# Side-chain swaps in a minibinder against Cas2

The target was the CRISPR-associated endoribonuclease Cas2 from Alphaproteobacteria.

Target sequence: MATAEMLTVFTYDIANDKRRRRIAKILEEKLARVQESVFEGRLTARQADAIRKRIEALMKPDDSLRVYAIAKDALPRCHQAGGVPVLDDSDYWLL

Starting binder sequence: QRPLEGVRLLLQPVDGDLVVQATSSDDPDRRYHVTIDRIDPTTLRVTVRDEDGNVRVETIEAPSPEALAGLPGDRGSATSRSGQAVTVRLR

Co-folded model of the target and the binder:
């Protein structure tokens, strides 16, 4: 049986340009960049934990990271105006 | 013709259109021309070309014809700057 996926949002504030680019490259492996410092996509808990741990290993004290997992029944309360649509239960492809 | 590298693509059907975002790994000012061709009811071919003529061709397979049934036609294209989401209508 497949492990359940949840829409997962990573958002960060990273002070150093080189470190910020490294963190973004990690996120790009499985997530779409929906804003300058915001990445989003459907992940299992295991996938989200693995990504989070890789990012935390690179962070310095003045950096910050937030990770949100959105329950399916909360998705109707999520909204977008402009830019990339909310990447919920609809199909999307990352290539 | 040289292979296009260093670009990440997002495609999502929304209300009869495709939202497309092409994002450069290393040049935020790079521009891309993206062409979408419906090959059959479950298959789209995605062609991405940069300003230098480098090209990447990908095929995506939808899980069913219903996933693509809202798209009205067989071909569309758009040009966008890296990271910009653009809407492609198939005709």
């Amino acid at each position: 049986m497949a492990t359940a996926e949840m829409l997962t949002v990573f958002t960060y504030d990273i002070a150093n340009d080189k470190r910020r680019r490294r963190i973004a490259k990690i996120l790009e492996e499985k997530l779409a960049r929906v804003q300058e410092s915001v990445f989003e996509g459907r992940l299992t808990a295991r996938q989200a934990d693995a990504i989070r741990k890789r990012i935390e290993a690179l962070m310095k004290p003045d950096d910050s990271l937030r990770v949100y997992a959105i329950a399916k029944d909360a998705l109707p309360r999520c909204h977008q105006a402009g830019g990339v649509p909310v990447l919920d239960d609809s199909d999307y492809w990352l290539l | 013709q040289r292979p296009l590298e260093g670009v990440r693509l997002l495609l999502q059907p929304v209300d009869g259109d495709l939202v497309v975002q092409a994002t450069s790994s290393d040049d935020p000012d790079r521009r891309y021309h993206v062409t979408i061709d419906r090959i059959d009811p479950t298959t789209l071919r995605v062609t991405v070309r940069d300003e230098d003529g480098n090209v990447r061709v990908e095929t995506i397979e939808a899980p069913s014809p219903e996933a693509l049934a809202g798209l009205p036609g067989d071909r569309g294209s758009a040009t966008s700057r890296s990271g910009q989401a653009v809407t492609v209508r198939l005709r």

All structures and effects on binding were computed predictions, and none was measured.

## Gln12→Ser + Arg56→Val

The predicted interface after Gln12→Ser + Arg56→Val was less stable than that of the starting design, which remained the baseline. In the binder's first strand, Gln12 had rested against target Pro85 and Tyr92 and hydrogen-bonded to Ser90 and the Val86 backbone. Binder Arg56, in strand 5, had bonded to the backbone of target Leu95. The candidate could not be placed reliably on the target, and either swap could have been responsible.

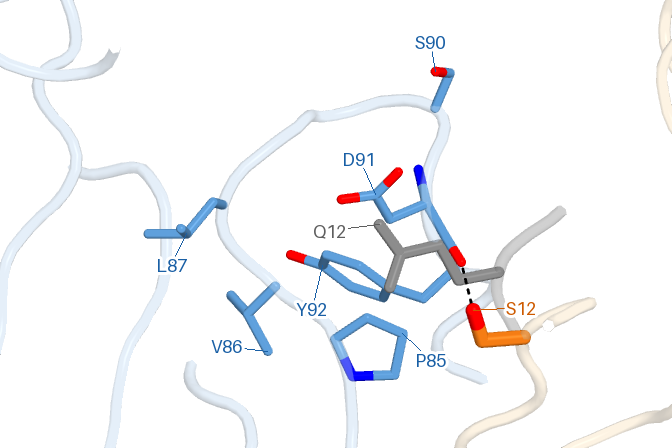
Gln12→Ser is shown with the old side chain gray, the new one orange, and target residues including Pro85, Ser90 and Tyr92 blue. The close-ups each come from a single predicted structure, whose polar contacts are dashed; some don't hold up in repeat predictions, and the text doesn't count them.

## Ser25→His + Ala62→Leu

With Ser25→His + Ala62→Leu present, the binder's grip was expected to stay about the same, so neither loop swap was kept. Ser25 had grazed target Lys25 and Glu28, while histidine brushed only Glu28. Binder Leu62 lay against target Trp93 as alanine had, with no evident gain from its extra bulk.

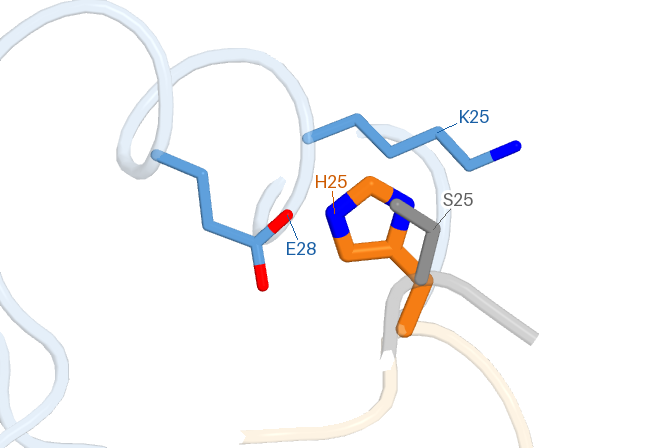
Ser25→His is shown near target Lys25 and Glu28.

## Val19→Tyr + Ile60→Phe + Ala67→Tyr

With Val19→Tyr + Ile60→Phe + Ala67→Tyr in place, the binder was predicted to underperform the baseline. Val19 in strand 2 had touched target Pro85, Ile60 in strand 5 had met target Trp93 and Leu95, and loop residue Ala67 had just reached target Asp91. No dependable arrangement emerged for the candidate. The added aromatic rings may have crowded the interface, but their effects could not be separated.

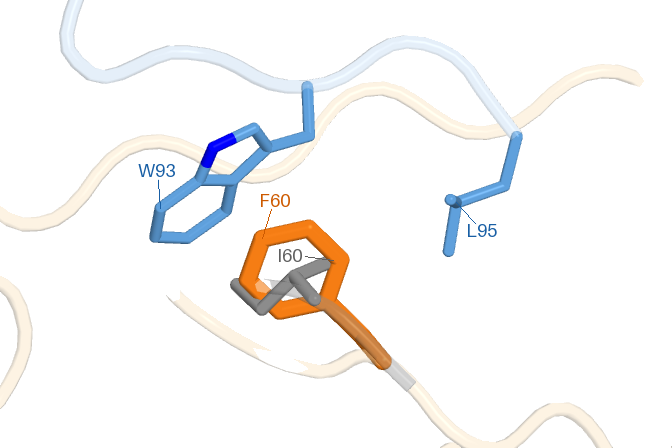
Ile60→Phe is shown beside target Trp93 and Leu95.

## Gln12→Gly + Ala67→His

The modelled interface was less stable after Gln12→Gly + Ala67→His. Glycine removed the side chain that had lain against target Pro85 and Tyr92, while histidine replaced an alanine only marginally in touch with target Asp91. The binder's position became uncertain. Glycine offers little packing surface and tends to destabilize strands, which made it a plausible cause, although it was not tested alone.

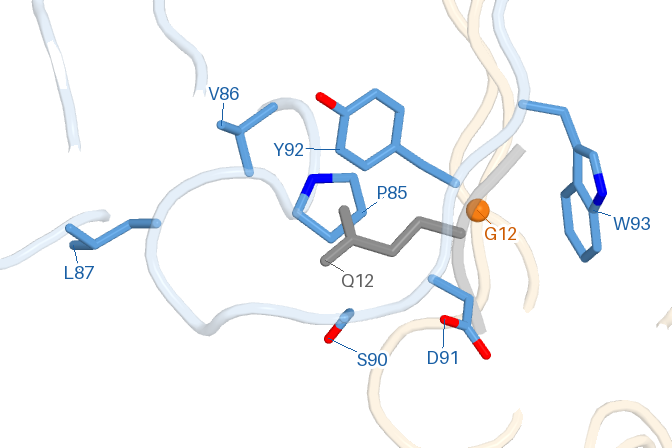
Gln12→Gly is shown with target residues including Pro85, Val86, Ser90 and Tyr92.

## Arg8→Gln + Gln21→Met + Ile39→Leu

Given Arg8→Gln + Gln21→Met + Ile39→Leu, the binder's hold was predicted to tighten greatly, and this candidate became the baseline.

In strand 1, Arg8 had hydrogen-bonded to the backbone of target Glu28 and Glu29. Gln8 bonded to the backbone of target Glu28, Leu31 and Arg33 and also leaned on Leu94. Its shorter side chain, able both to donate and to accept hydrogen bonds, may have fitted that backbone better. In strand 2, Met21 gave up glutamine's bond to the target Arg33 backbone but kept the contact with Val84, a natural partner for a nonpolar side chain.

Binder position 39, in strand 3, had no consistent target contact before or after. Elsewhere, binder Thr23 gained packing against target Arg33, and binder Ser25 gained a hydrogen bond to target Glu28. No single swap could be credited.

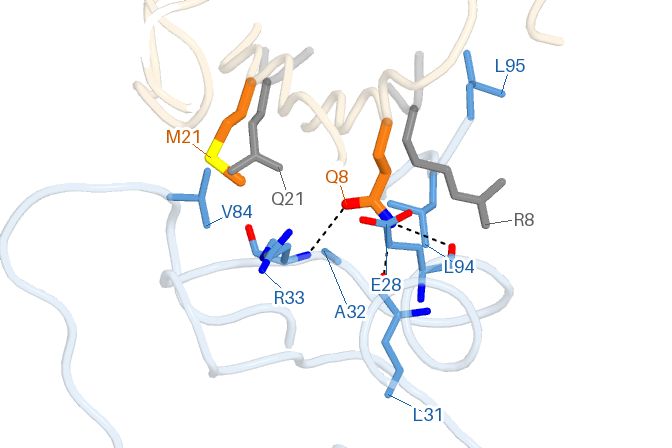
Arg8→Gln and Gln21→Met are shown with target residues including Glu28, Leu31, Arg33, Val84 and Leu94.

## Leu10→Ile + Gln12→Lys + Val14→Arg

Carrying Leu10→Ile + Gln12→Lys + Val14→Arg, all in strand 1, the binder fell far below the baseline in the prediction. Leu10 had nestled among target Ala32, Val84, Leu87, Tyr92 and Leu94, and isoleucine no longer reached Leu87. Binder Lys12 lost the hydrogen bond to target Ser90 but added a salt bridge to Asp88 and packing against Val84. Binder position 14 only skimmed target Pro85 in either form. A poorer hydrophobic fit or the added positive charge may have outweighed the salt bridge.

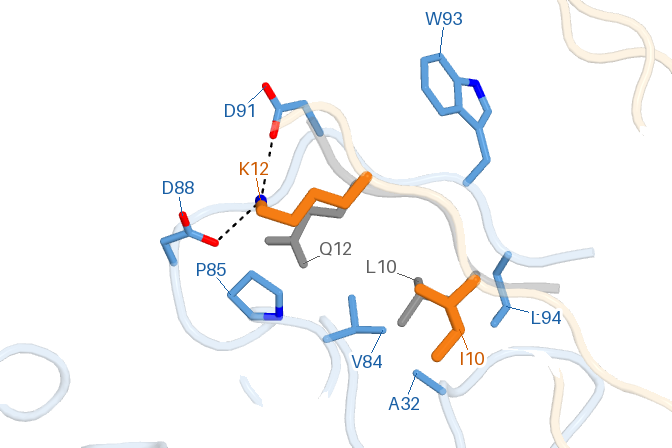
Leu10→Ile and Gln12→Lys are shown with target residues including Ala32, Val84, Pro85 and Asp88.

## Gln12→Tyr + Pro13→Ala + Ala62→Glu

After Gln12→Tyr + Pro13→Ala + Ala62→Glu, the computed interface was less stable. Tyr12 covered target Val84, Pro85 and Tyr92 without bonding to Ser90. Binder Pro13 and Ala62 had both pressed against target Trp93, whereas Ala13 scarcely reached it and Glu62 hydrogen-bonded to it.

Binder Leu11 gained contact with that tryptophan, but binder Val19 lost target Pro85, and binder Ala85 lost target Gly83 and Val84. The net cost may have come from this loss of nonpolar packing.

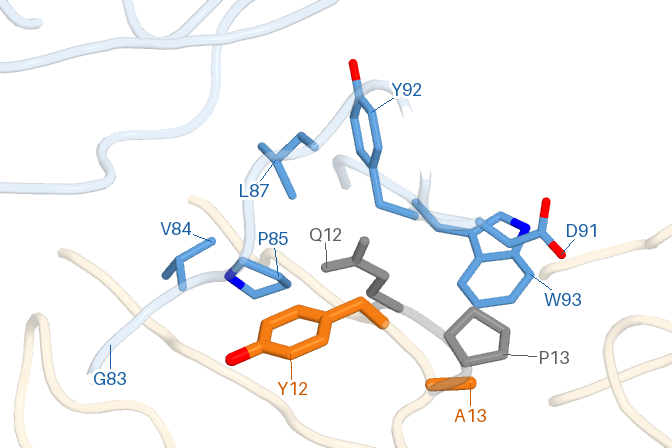
Gln12→Tyr and Pro13→Ala are shown with target residues including Val84, Pro85, Tyr92 and Trp93.

## Leu9→Lys + Ala85→Gln

With Leu9→Lys + Ala85→Gln present, the hold was expected to loosen sharply. Leu9 in strand 1 had met target Leu95 through both a backbone hydrogen bond and side-chain packing. The binder's loop residue Ala85 had sat against target Gly83 and Val84. No trustworthy complex was obtained, but a charge beside leucine and a larger polar group in the loop were both plausible liabilities.

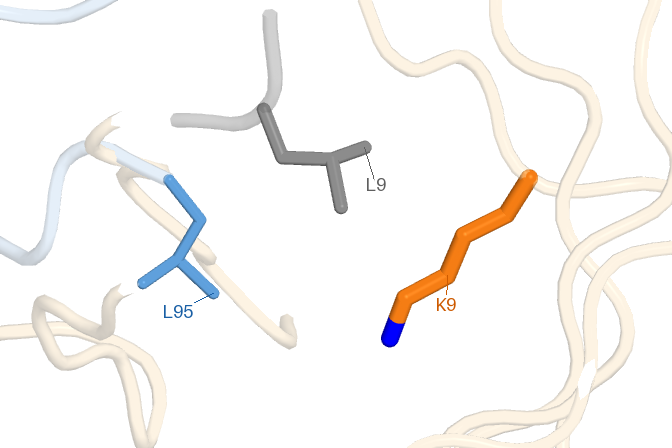
Leu9→Lys is shown beside target Leu95, with the variant overlaid on the earlier design's pose.

## Val19→Tyr + Glu58→Val

With Val19→Tyr + Glu58→Val in place, the binder was predicted to roughly match the baseline, which stood. Tyr19 still touched target Pro85, and Val58 in strand 5 still touched target Leu95. Binder Gln12 gained a bond to the target Val86 backbone, binder Val14 settled against Pro85, and binder Arg56 exchanged its hydrogen bond to Leu95 for packing. Tyrosine at position 19, earlier part of a losing combination, was therefore tolerable in this setting.

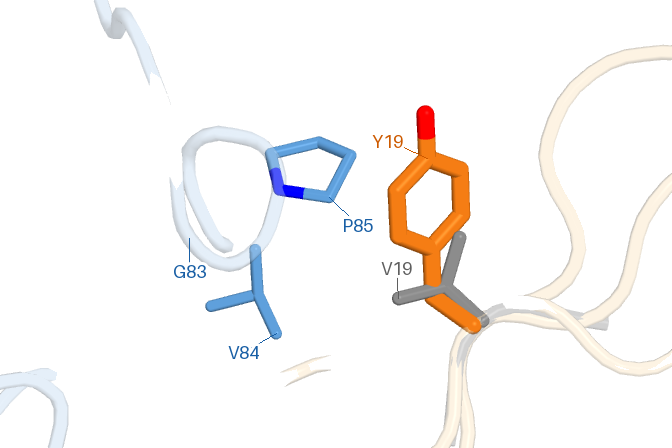
Val19→Tyr is shown near target Gly83, Val84 and Pro85.

## Gln8→Phe + Leu11→Ala + Thr23→Val

The predicted interface after Gln8→Phe + Leu11→Ala + Thr23→Val was far less stable. Phenylalanine could not supply Gln8's side-chain hydrogen bonds to the target backbone. Binder Leu11 had paired backbone to backbone with target Trp93, a bond alanine could retain in principle, though it favors strands less. Valine removed the hydroxyl of binder Thr23, in strand 2 beside target Arg33. The candidate found no well-defined placement, so these explanations remained inferences.

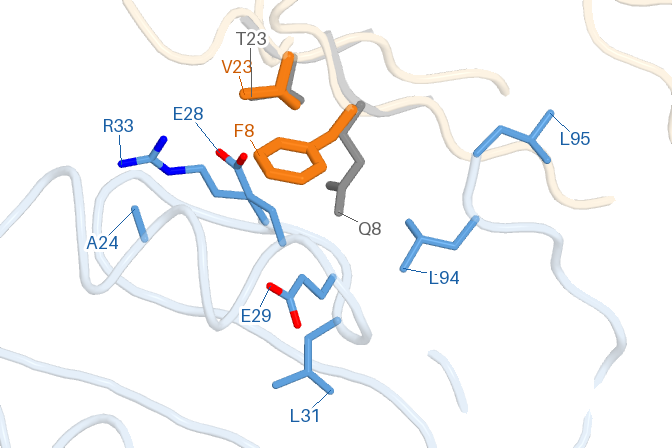
Gln8→Phe and Thr23→Val are overlaid on the earlier design's pose, near target residues including Glu28, Leu31, Arg33 and Leu94.

## Leu9→Ile + Gln12→Val

Given Leu9→Ile + Gln12→Val, the modelled hold tightened, and both swaps entered the baseline. Ile9 preserved the backbone bond and packing with target Leu95. Val12 kept only target Pro85, giving up Tyr92 and the hydrogen bond to Ser90. Meanwhile, binder Gln8 gained contact with target Ala32, and binder Val46 in strand 4 reached target Leu95.

Isoleucine and valine both branch at the beta carbon and favor strands, so together they may have steadied the binder strand that paired with the target. Glutamine's polar contact was evidently dispensable here.

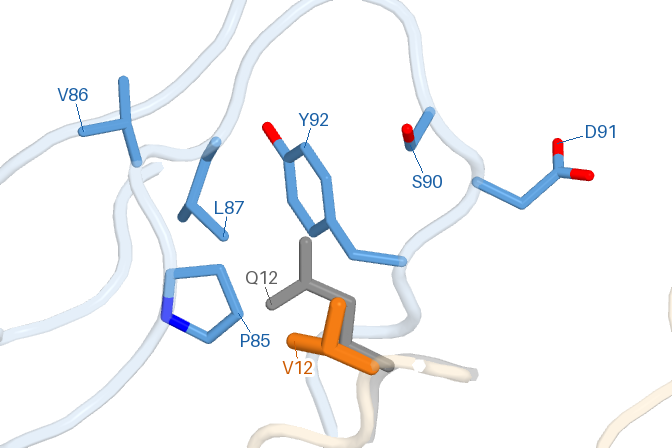
Gln12→Val is shown with target residues including Pro85, Ser90 and Tyr92.

## Arg30→Gln + Val86→Thr

The binder with Arg30→Gln + Val86→Thr was computed to perform about as well as the baseline, and the swaps were not carried forward. Neither binder position, 30 in a loop or 86 in strand 7, made lasting contact with the target before or after, consistent with the neutral result.

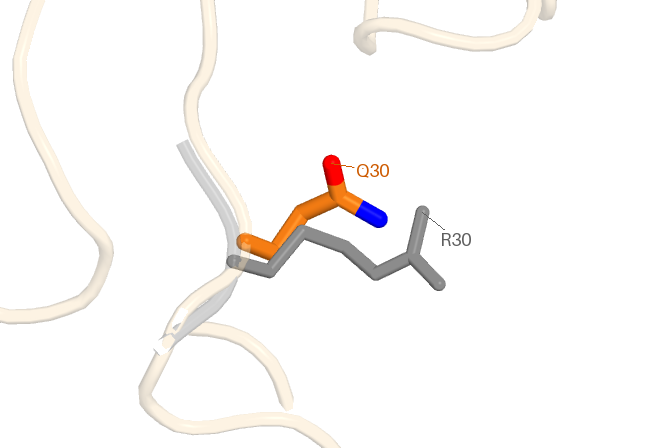
Arg30→Gln is shown with no target residue near enough to draw.

## Ile9→Arg + Leu68→Ile

After Ile9→Arg + Leu68→Ile, the interface was predicted to be much less stable. Ile9 had paired with and lain against target Leu95, while binder loop residue Leu68 had only grazed target Trp93. The new binding geometry was unresolved. Together with the earlier lysine candidate, this suggested that a long, positive side chain did not suit position 9, although neither was tested alone.

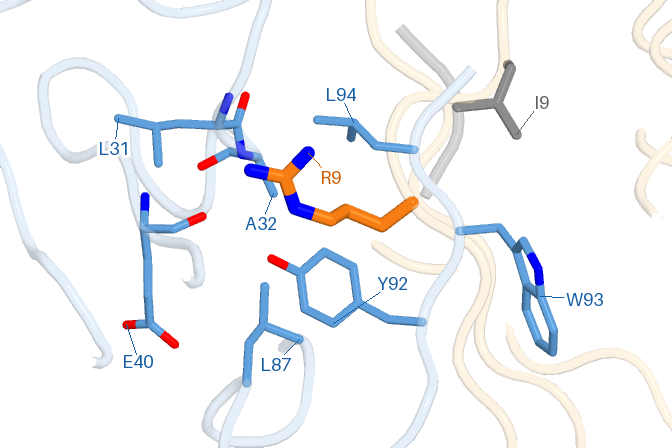
Ile9→Arg is overlaid on the earlier design's pose, with target residues including Tyr92, Trp93 and Leu94.

## Ile60→Val + Leu68→Phe

With Ile60→Val + Leu68→Phe present, the expected grip was essentially unchanged, and the baseline stayed. The smaller Val60 still reached target Trp93 and Leu95, and Phe68 made fuller contact with Trp93 than leucine had. Either both swaps mattered little or their effects offset each other.

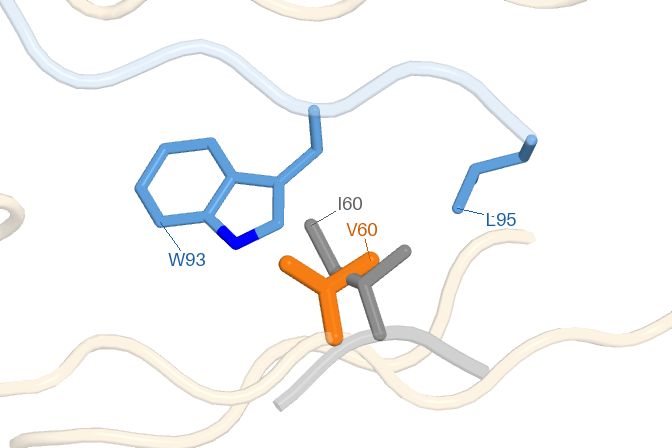
Ile60→Val is shown beside target Trp93 and Leu95.

## Ile60→Leu + Glu61→Asp

With Ile60→Leu + Glu61→Asp in strand 5, the binder came out about level with the baseline in the prediction and did not replace it. Leu60 maintained the packing against target Trp93 and Leu95, while Asp61, like glutamate, hardly met Trp93. Position 60 thus appeared to accept several aliphatic shapes.

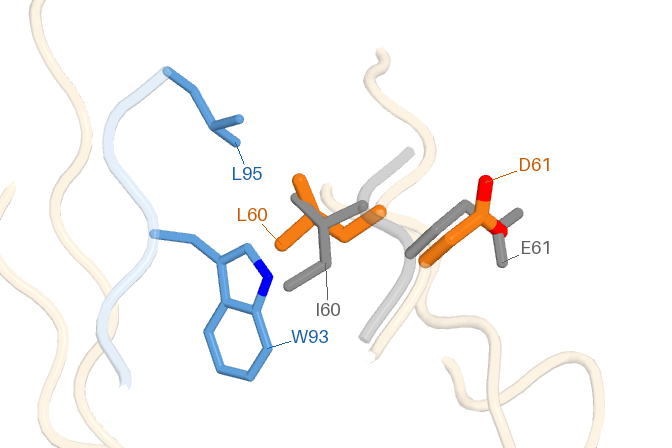
Ile60→Leu and Glu61→Asp are shown with target Trp93 and Leu95.

## Glu58→Arg + Glu61→Ile + Ala67→Glu

The computed interface after Glu58→Arg + Glu61→Ile + Ala67→Glu was far less stable. Arg58 still lay against target Leu95, and Ile61 remained at the fringe of target Trp93. Binder Glu67, however, brought a negative charge against target Asp91, which alanine had only brushed. Repulsion was a plausible cause, though the charge changes in strand 5 could also have contributed. New packing by binder Leu11 and Val14, against target Trp93 and Pro85 respectively, did not compensate.

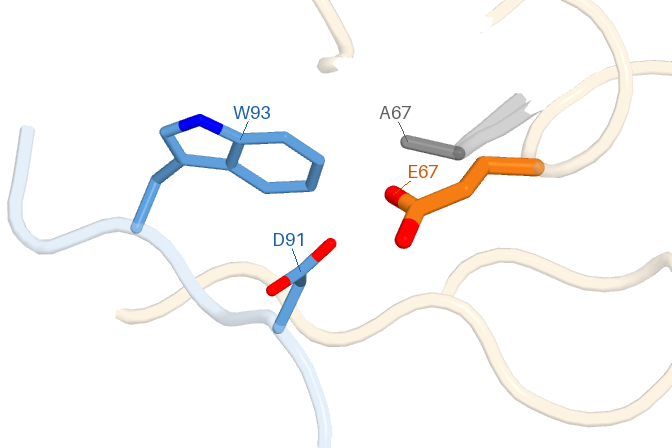
Ala67→Glu is shown near target Asp91 and Trp93.

## Ile9→Leu + Val12→Arg

Given Ile9→Leu + Val12→Arg, the hold was predicted to loosen greatly. Leu9 kept the backbone bond and packing with target Leu95, although binder Val46 lost touch with that residue. Where Val12 had simply rested on target Pro85, Arg12 hydrogen-bonded to Ser90 and the backbone of Pro85 and Val86, formed a salt bridge with Asp88 and leaned on Tyr92. These richer contacts did not explain the result. Losing both beta-branched residues, or the cost of immobilizing and desolvating arginine, may have mattered more.

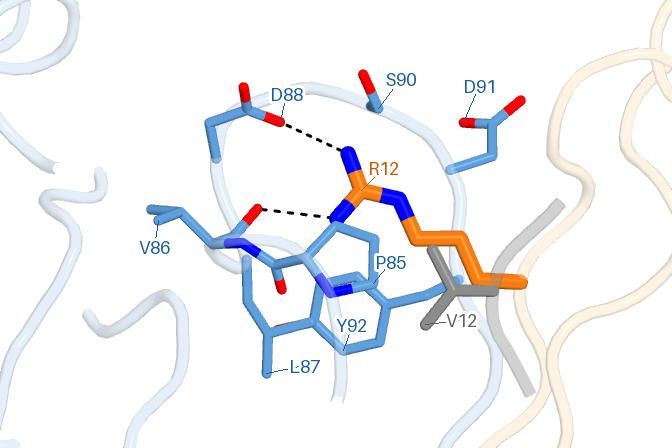
Val12→Arg is shown with target residues including Pro85, Val86, Asp88, Ser90 and Tyr92.

## The final design and what the predictions favored

The best design carried Arg8→Gln + Leu9→Ile + Gln12→Val + Gln21→Met + Ile39→Leu. It was predicted to far outperform the start, and its interface was modelled with confidence.

Final binder sequence: QRPLEGVQILLVPVDGDLVVMATSSDDPDRRYHVTIDRLDPTTLRVTVRDEDGNVRVETIEAPSPEALAGLPGDRGSATSRSGQAVTVRLR

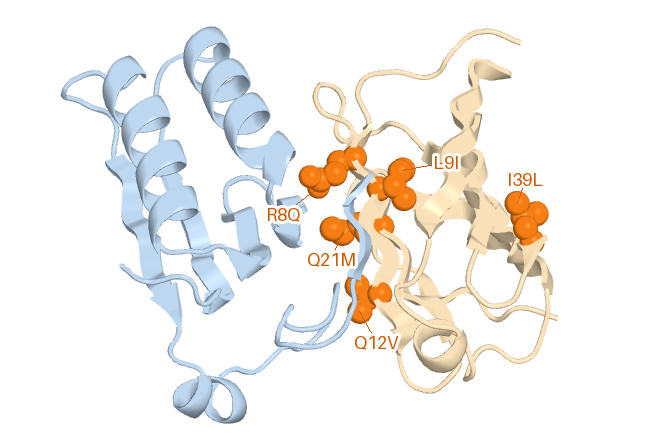
The whole final complex is shown with the target pale blue, the binder pale orange and the side chains that differ from the start as orange spheres.

The predictions favored a binder strand paired with the target's terminal strand, through backbone bonds from binder Ile9 and Leu11 to target Leu95 and Trp93. Along that binder strand, they favored glutamine at 8 for bonding to the target backbone, an aliphatic residue at 9, and leucine at 10 for the target's hydrophobic patch around Val84, Leu87 and Tyr92. Compact valine at 12 and proline at 13 met target Pro85 and Trp93.

Around this core, binder Val19, Met21 and Ala85 supplied nonpolar cover for the target's Gly83 to Pro85 loop, and binder Val46, Ile60 and Ala62 did so around target Trp93 and Leu95. Binder Thr23 and Ser25 added contacts with target Arg33 and Glu28. Binder positions 19, 58, 60 and 62 tolerated some alternatives without gain.

The predictions disfavored candidates with lysine or arginine at binder position 9 or 12, an acid facing target Asp91, or swaps that removed Gln8's amide or reduced the packing at 10 and 13. Each preference was inferred from combined swaps. Overall, strand pairing and close nonpolar fit appeared to count for more than added salt bridges.